# Side-chain changes in a nanobody directed at an ArsR-family regulator

Target, a putative transcriptional regulator of the ArsR family: MVVDQLRRSLSDDETDRLFQALADATRRDIVARVTAGEYSVSGLAALYTMSFAAVQKHVAVLERASLVTKEKRGREQIVRGNHEGLQKARHLLDQLELIWRQRASRIADILAEDDERDLP

Starting binder, a nanobody (VHH): QVQLQESGGGLVQPGGSLRLSCAASGFTFSPIIMGWFRQAPGKEREFVAASIIPIGKTNYADSVKGRFTISTDNAKNTVYLQMNSLNSGDTAVYYCAALSVPRGGGGGGGFAFYWGQGTQVTVSS

Computed backbone of the complex, before any changes:
Amino acid sequence: MVVDQLRRSLSDDETDRLFQALADATRRDIVARVTAGEYSVSGLAALYTMSFAAVQKHVAVLERASLVTKEKRGREQIVRGNHEGLQKARHLLDQLELIWRQRASRIADILAEDDERDLP
Amino acid sequence: QVQLQESGGGLVQPGGSLRLSCAASGFTFSPIIMGWFRQAPGKEREFVAASIIPIGKTNYADSVKGRFTISTDNAKNTVYLQMNSLNSGDTAVYYCAALSVPRGGGGGGGFAFYWGQGTQVTVSS
Repeated sequence: MVVDQLRRSLSDDETDRLFQALADATRRDIVARVTAGEYSVSGLAALYTMSFAAVQKHVAVLERASLVTKEKRGREQIVRGNHEGLQKARHLLDQLELIWRQRASRIADILAEDDERDLP
Repeated sequence: QVQLQESGGGLVQPGGSLRLSCAASGFTFSPIIMGWFRQAPGKEREFVAASIIPIGKTNYADSVKGRFTISTDNAKNTVYLQMNSLNSGDTAVYYCAALSVPRGGGGGGGFAFYWGQGTQVTVSS
């Protein structure tokens, strides 16, 4: 398995928050849903068969990463995709993909060279 | 532990269709990006298609736009490549690739690229 570290296009703090938020499959699914429409926290809790508190923790991580916004509507907390934050995330992910595309042939060349390298 | 398992390669006539699958297993975190690269004999490995899973965005190499479609089944961590209107220029070993965060929790950065073993696609008259 080849591991290649990508250069950041965001500040270290912003990049770390974004990656941490995207490291969880449930949080990624939440982002996809609230980007397509709005959901209350209680609606998300029912959808995922999770406690309200568990969903609140996920939403807090996403909000800190600027991927969602939360607004009070009556007694409910409404979660929506954050357009500006999602654009920044898209830019980072596009840069990762571009670097991935540019380095893919080089990674393959490096792996071929390692296989053919005269090891001690 | 981490595995990317391609399937669906084979021999096909020009103008034909083929569907590749890649199942990801053993990941601590589900992949953020999954996609396909290909390498013809004597050529560099080239990008074919990618799915940026959290935002539902797909990207294609110009040479395959309109003919190939990438899709994902996130519940199964599986990515598919539907290849239509195949021609001799599509003959290559097709590699599944995935990008994921290597961490189980806490801070610290970095991404890991993972590659499958490849599946041969041959377009021949």

The site is mostly helical and joins two stretches of the target, one around Phe19, Ala23 and Arg28, the other from Arg90 to Asp109. The binder's CDR1 and CDR3 loops reach both stretches, CDR2 lies mainly along target Arg90 to Glu97, and framework aromatics cover target Trp100 to Ala104. Residues are numbered sequentially along each chain, with no antibody scheme applied. Every complex described here is a computed model, and every binding outcome is a prediction drawn from such models.

## CDR1 beside target Ala23 and Arg28

The first mutant, F29S, replaces a binder ring that rests on target Ala23. It comes out behind the starting design in the prediction. Ser29 only grazes that alanine, the pose shifts, and CDR3 loses contacts with target Ala23 and Ile107. A small polar side chain probably covers this nonpolar spot less well.

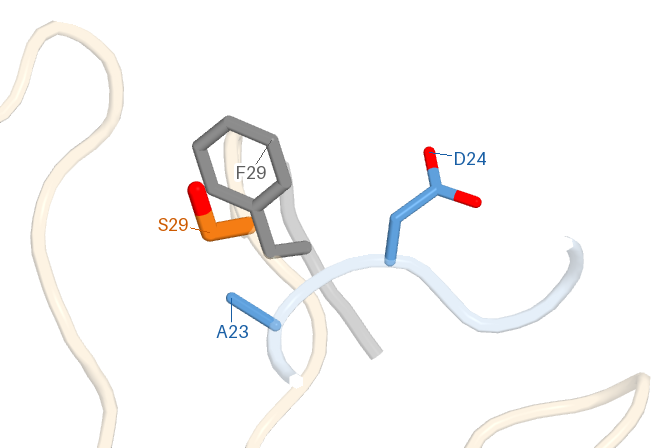
F29S beside target Ala23 and Asp24, with the old side chain in gray, the new one in orange and target residues in blue. Throughout, dashed lines are the polar contacts of just the one model drawn; a bond that most other predictions lack is treated as absent in the text.

P31G removes a binder proline that lightly touches target Arg28. The prediction puts this mutant behind. Gly31 holds no lasting contact, and as the binder moves, CDR2 gives up packing against target Arg28, Arg90 and Glu97. Proline may help shape CDR1 in a way that flexible glycine cannot.

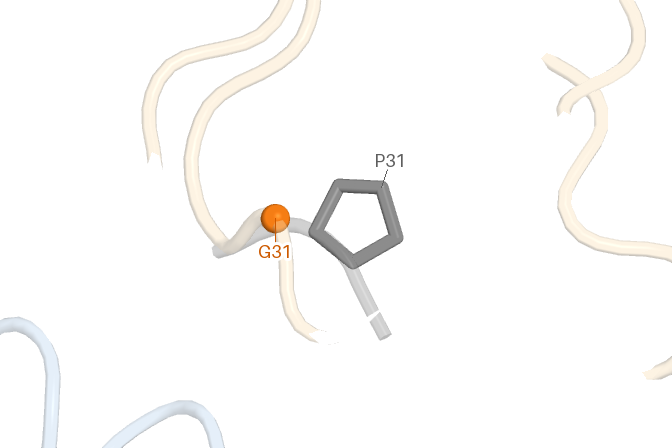
P31G, with the old binder laid onto the new pose and no target residue near enough to draw.

## CDR3 and CDR1 around target Phe19 and Trp100

Binder Phe111 lies against target Phe19 and Leu96, and F111M exchanges its ring for a flexible nonpolar chain. The mutant comes out level with the running best, still the starting design. Met111 retains only the Phe19 contact, while binder Leu99 reaches target Leu6 and binder Val101 leaves target Ala23. Methionine appears to supply enough hydrophobic bulk here.

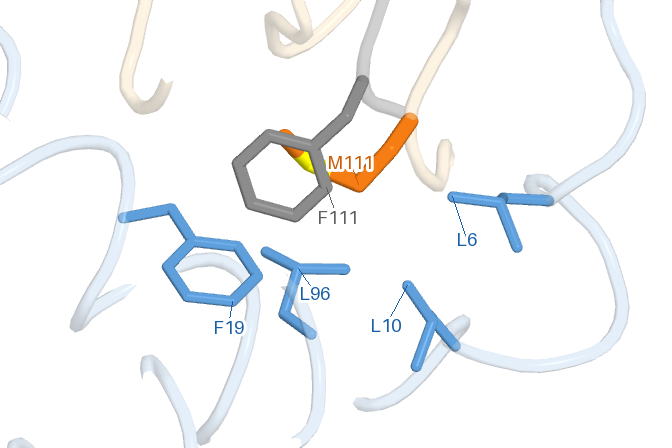
F111M among target Leu6, Leu10, Phe19 and Leu96.

L99H alters a CDR3 leucine that has no steady contact in the starting complex. The predicted result is about the same. His99 settles against target Trp100 in a shifted pose, CDR1 gains contacts with target Phe19 and Ala23, and binder Val101 loses its hold on that alanine. These gains and losses may cancel, and the change is not kept.

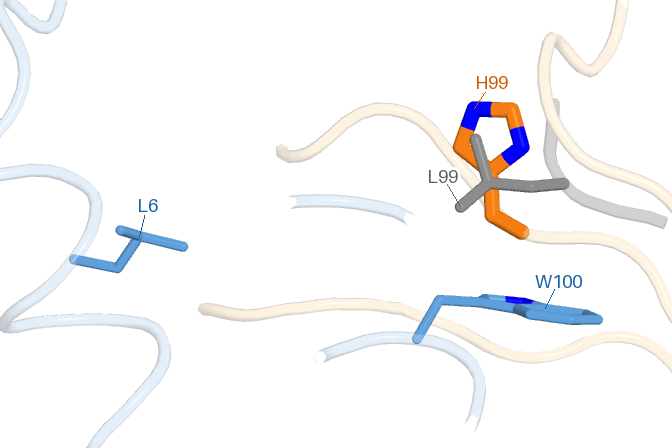
L99H near target Leu6 and Trp100.

F113R puts a charge in place of a binder ring that contacts target Trp100 and Ile107. This mutant comes out neither ahead nor behind and is set aside. In a shifted pose, the arginine still lies on target Trp100 and forms a salt bridge with target Glu113. It also approaches target Arg103, whose like charge may offset that attraction.

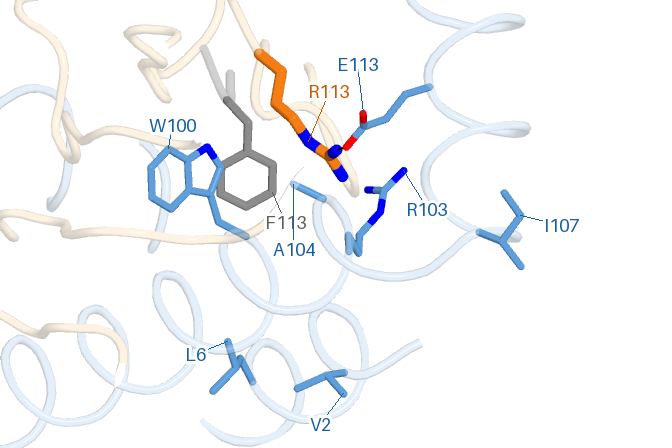
F113R with nearby target residues, including Trp100, Arg103, Ile107 and Glu113.

P31R introduces a long, positive side chain where the binder's proline skims target Arg28. It falls far behind in the prediction. No reliable pose emerges, so new contacts cannot be assigned. Repulsion from Arg28 is plausible, although the glycine result suggests that losing proline has a cost of its own.

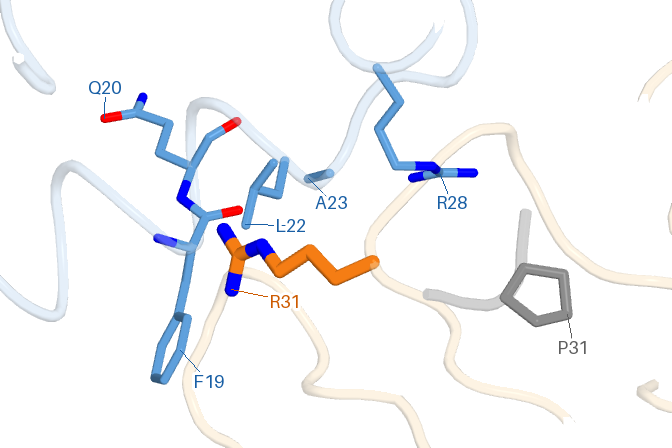
P31R laid onto the earlier design's pose, near target Phe19, Gln20, Leu22, Ala23 and Arg28.

## The flanks of CDR3 and neighbouring CDR1

Y114R replaces a CDR3 tyrosine that makes no persistent contact with the target. The mutant comes out ahead in the prediction and becomes the running best. Arg114 has no steady partner either. Elsewhere, binder Ser30 takes over from Phe29 in packing against target Ala23, and binder Ile32 meets target Phe19. Longer-range attraction to target Asp114 and Asp118 is conceivable, but direct contacts do not explain the gain.

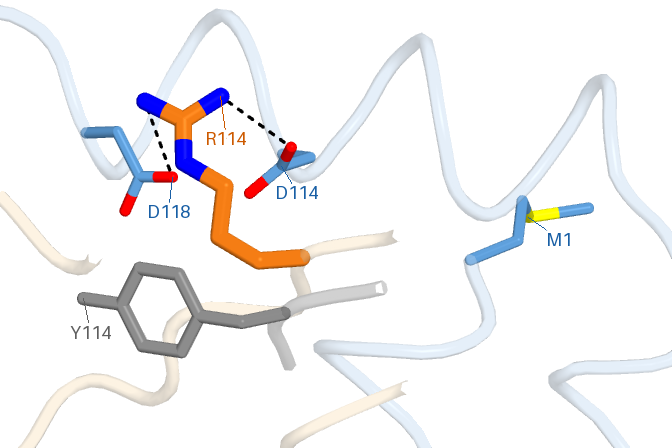
Y114R with target Met1, Asp114 and Asp118.

G108E and A112V are made together on the Y114R design, where binder Gly108 brushes target Asp16 and binder Ala112 has no regular contact. The pair comes out behind. Neither new side chain engages the target, the pose moves, and binder Ser30 loses a hydrogen bond to the backbone of target Ala23. Glutamate may be unwelcome near Asp16, but its effect cannot be separated from that of the valine.

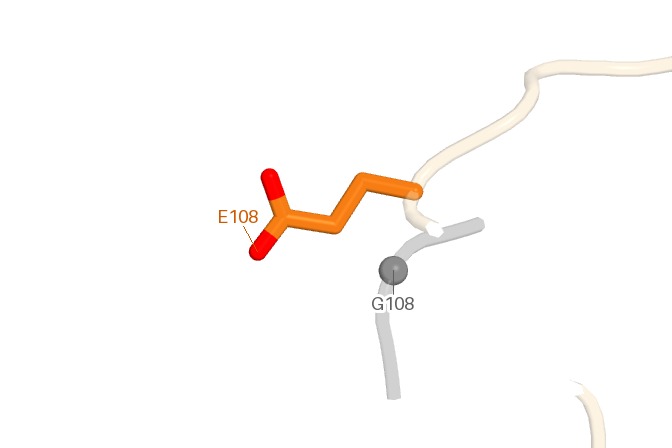
G108E, with the old binder laid onto the new pose and no target residue within drawing range.

The next mutant combines I32L, at a binder residue touching target Phe19, with F113Q, at the ring lying on target Trp100. The prediction places it ahead, and both changes join Y114R in the running best. Leu32 spans target Phe19 and Ala23, Gln113 hydrogen-bonds to target Trp100, and binder Val101 gains contact with target Gln20. Better nonpolar fit and the new polar bond could each contribute, and neither change is tested alone.

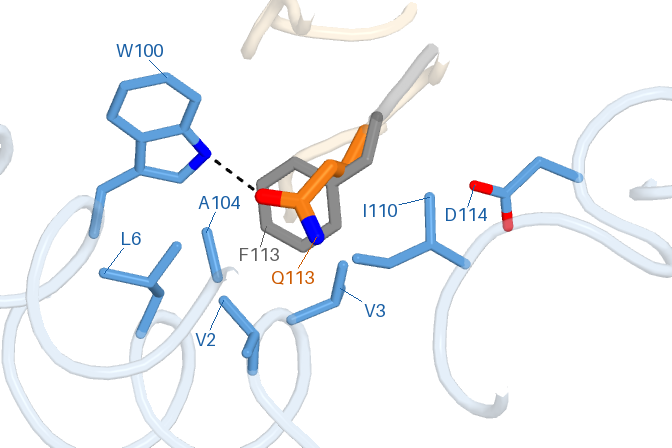
F113Q with surrounding target residues, including Leu6, Trp100, Ala104 and Ile110.

P102S changes a CDR3 proline whose backbone hydrogen-bonds to target Gln20. It comes out ahead in the prediction and is carried forward. Ser102 makes no steady contact, but CDR1 rearranges: Phe29 returns to target Ala23, Ser30 trades its earlier contacts with that alanine for a backbone-to-backbone hydrogen bond, and the Pro31 backbone bonds to target Arg28. The benefit seems indirect, perhaps because a less constrained CDR3 lets CDR1 seat better.

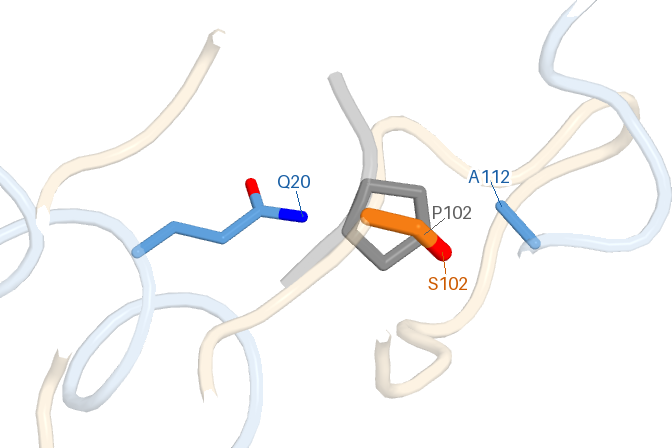
P102S near target Gln20 and Ala112.

## Polar contacts across the loops

S30Y and R103S alter two binder loops at once. Ser30 bonds to the backbone of target Ala23 and touches target Asp24, while binder Arg103 lies against target Asp118. The mutant ends up behind the running best. Tyr30 contacts both Ala23 and Asp24 but lacks the backbone bond, Ser103 finds no partner, and the shifted pose loses the bond between binder Pro31 and target Arg28. The bulky tyrosine may displace CDR1, though removing the arginine could also matter.

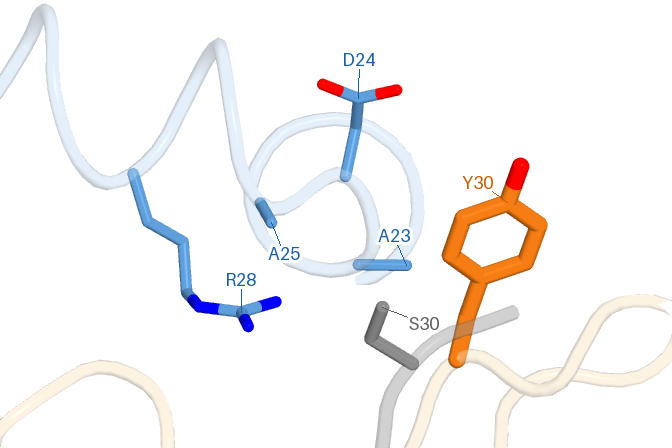
S30Y beside target Ala23, Asp24, Ala25 and Arg28.

In CDR2, K57R replaces the lysine that forms a salt bridge with target Asp94. The prediction is essentially unchanged, so lysine stays. Arg57 preserves the bridge but sits close to the like charge of target Arg90, and binder Ile53 gains contact with target Arg28. Either positive side chain seems able to serve the aspartate.

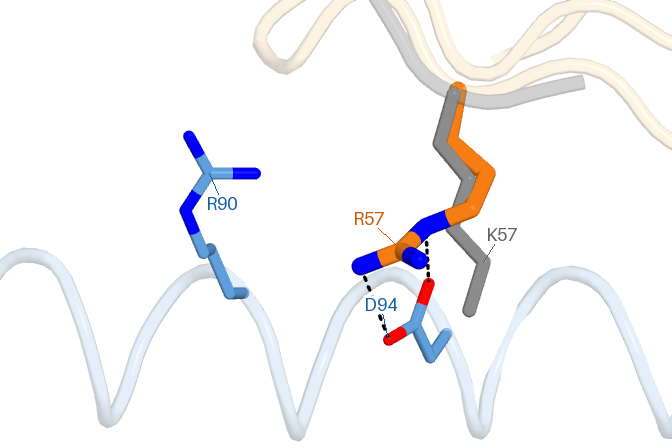
K57R with target Arg90 and Asp94.

## Where CDR3 and CDR1 bridge the target helices

In the running best, binder Leu99 sits against target Leu96 and Trp100, and L99R places a charge there. The mutant comes out far behind in the prediction, with no dependable pose. Since histidine was tolerated in the starting design, the likely difficulty is fitting a long, fully charged side chain against this hydrophobic surface.

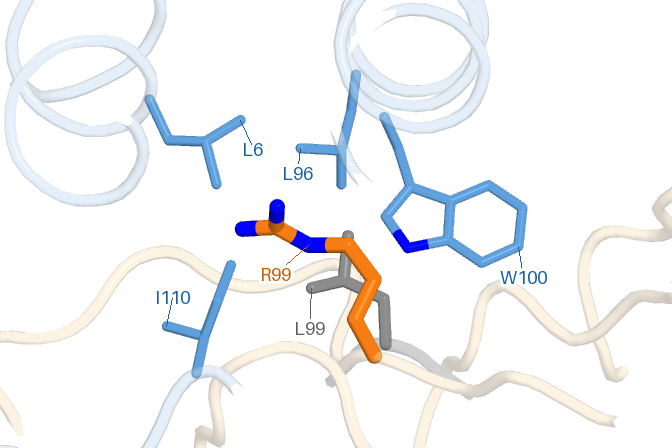
L99R laid onto the earlier design's pose, among target Leu6, Leu96, Trp100 and Ile110.

G108R adds a large side chain at the binder glycine that just reaches target Asp16. It comes out level and is not retained. Arg108 makes only glancing contact with target Arg7, Ser11, Asp13 and Asp16, while binder Leu99 and Phe111 pick up target Leu6 and Arg7, respectively. The position probably lies at the rim, with room for arginine but no firm partner for it.

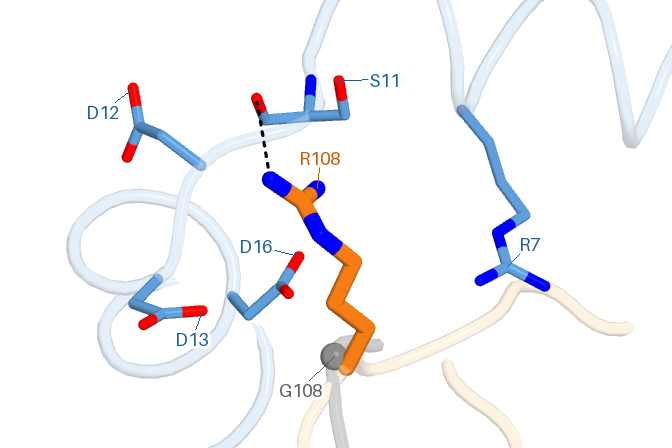
G108R near target Arg7, Ser11, Asp12, Asp13 and Asp16.

F29S is paired with Q113F, removing the binder ring on target Ala23 and the glutamine bonded to target Trp100. In the prediction this mutant trails by a wide margin. The binder adopts a different pose, with Ser29 free of steady contact and Phe113 relocated to target Phe19, Leu22, Ala23 and Arg28. F29S was unfavorable alone in the starting design and probably contributes, but the share due to each change is unknown.

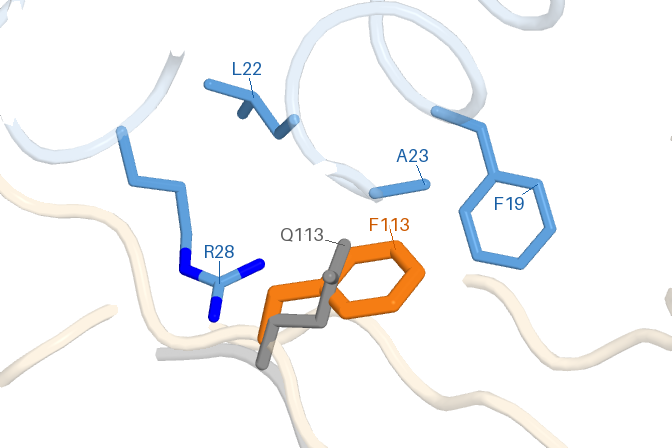
Q113F, with the old binder laid onto the new pose, beside target Phe19, Leu22, Ala23 and Arg28.

S30P changes only the binder serine that touches target Asp24 and shares a backbone hydrogen bond with target Ala23. It comes out far behind. Pro30 touches Ala23 without that bond, and in the shifted pose binder Pro31 loses its bond to target Arg28 and binder Leu32 leaves target Leu22. Proline has no amide hydrogen and restricts the backbone, either of which could unseat the loop. The tyrosine-bearing mutant loses these same contacts.

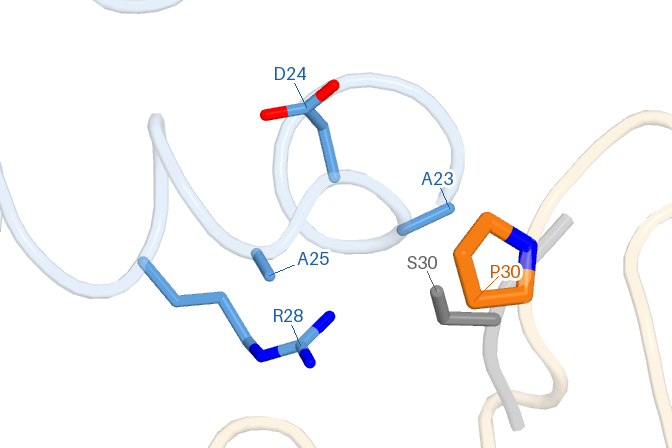
S30P next to target Ala23, Asp24, Ala25 and Arg28.

L99S and F111L shrink two CDR3 side chains, Leu99 on target Leu96 and Trp100, and Phe111 on target Phe19 and Leu96. The prediction leaves the pair far behind the running best. Ser99 scarcely reaches target Trp100, Leu111 keeps only target Leu96, and CDR1 loses contacts with target Ala23 as the pose shifts. Reduced hydrophobic filling is a likely cause, though it cannot be assigned to either change alone.

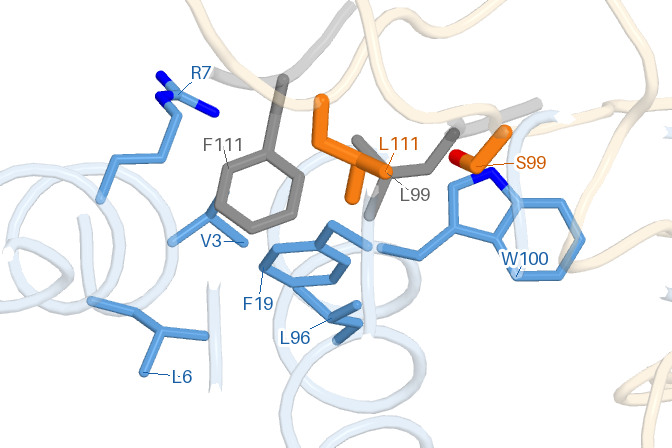
L99S and F111L among target residues including Leu6, Phe19, Leu96 and Trp100.

## The whole interface

The overall best design carries I32L, P102S, F113Q and Y114R. It comes out far ahead of the starting design in the prediction, and its interface is modelled with confidence.

Final binder: QVQLQESGGGLVQPGGSLRLSCAASGFTFSPLIMGWFRQAPGKEREFVAASIIPIGKTNYADSVKGRFTISTDNAKNTVYLQMNSLNSGDTAVYYCAALSVSRGGGGGGGFAQRWGQGTQVTVSS

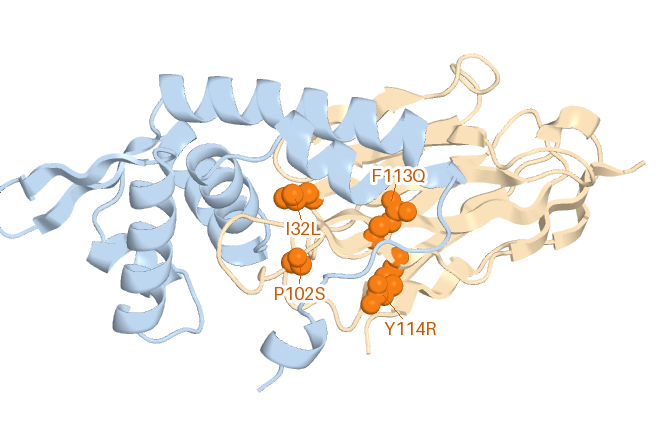
The final complex, with the target in pale blue, the binder in pale orange and the side chains that differ from the start as orange spheres.

The predictions favor a binder that covers the target's hydrophobic surface at Phe19, Leu22, Leu93, Leu96 and Trp100. Binder Leu32, Ile33, Ile52, Pro54, Leu99 and Phe111 provide much of that cover, and methionine is tolerated at 111 in the starting design. Framework Phe37, Phe47 and Trp115, which are never varied, extend the contact along the target helix.

Around this core, the favored arrangement has a positive side chain at binder position 57 for target Asp94, and hydrogen bonds from binder Asn59 and Gln113 to target Glu97 and Trp100, respectively. The gain with Gln113 is seen only alongside Leu32. In CDR1, the predictions favor Phe29, Ser30 and Pro31, which set a ring on target Ala23 and present backbone groups to target Ala23 and Arg28. Binder Ser102 and Arg114 are favored despite having no steady contact.

The changes to avoid, according to the predictions, are serine at binder position 29, proline at 30, glycine or arginine at 31, arginine at 99, and smaller side chains at 99 and 111 together. Tyrosine at 30 and glutamate at 108 are also suspect, although each is tested only alongside another change.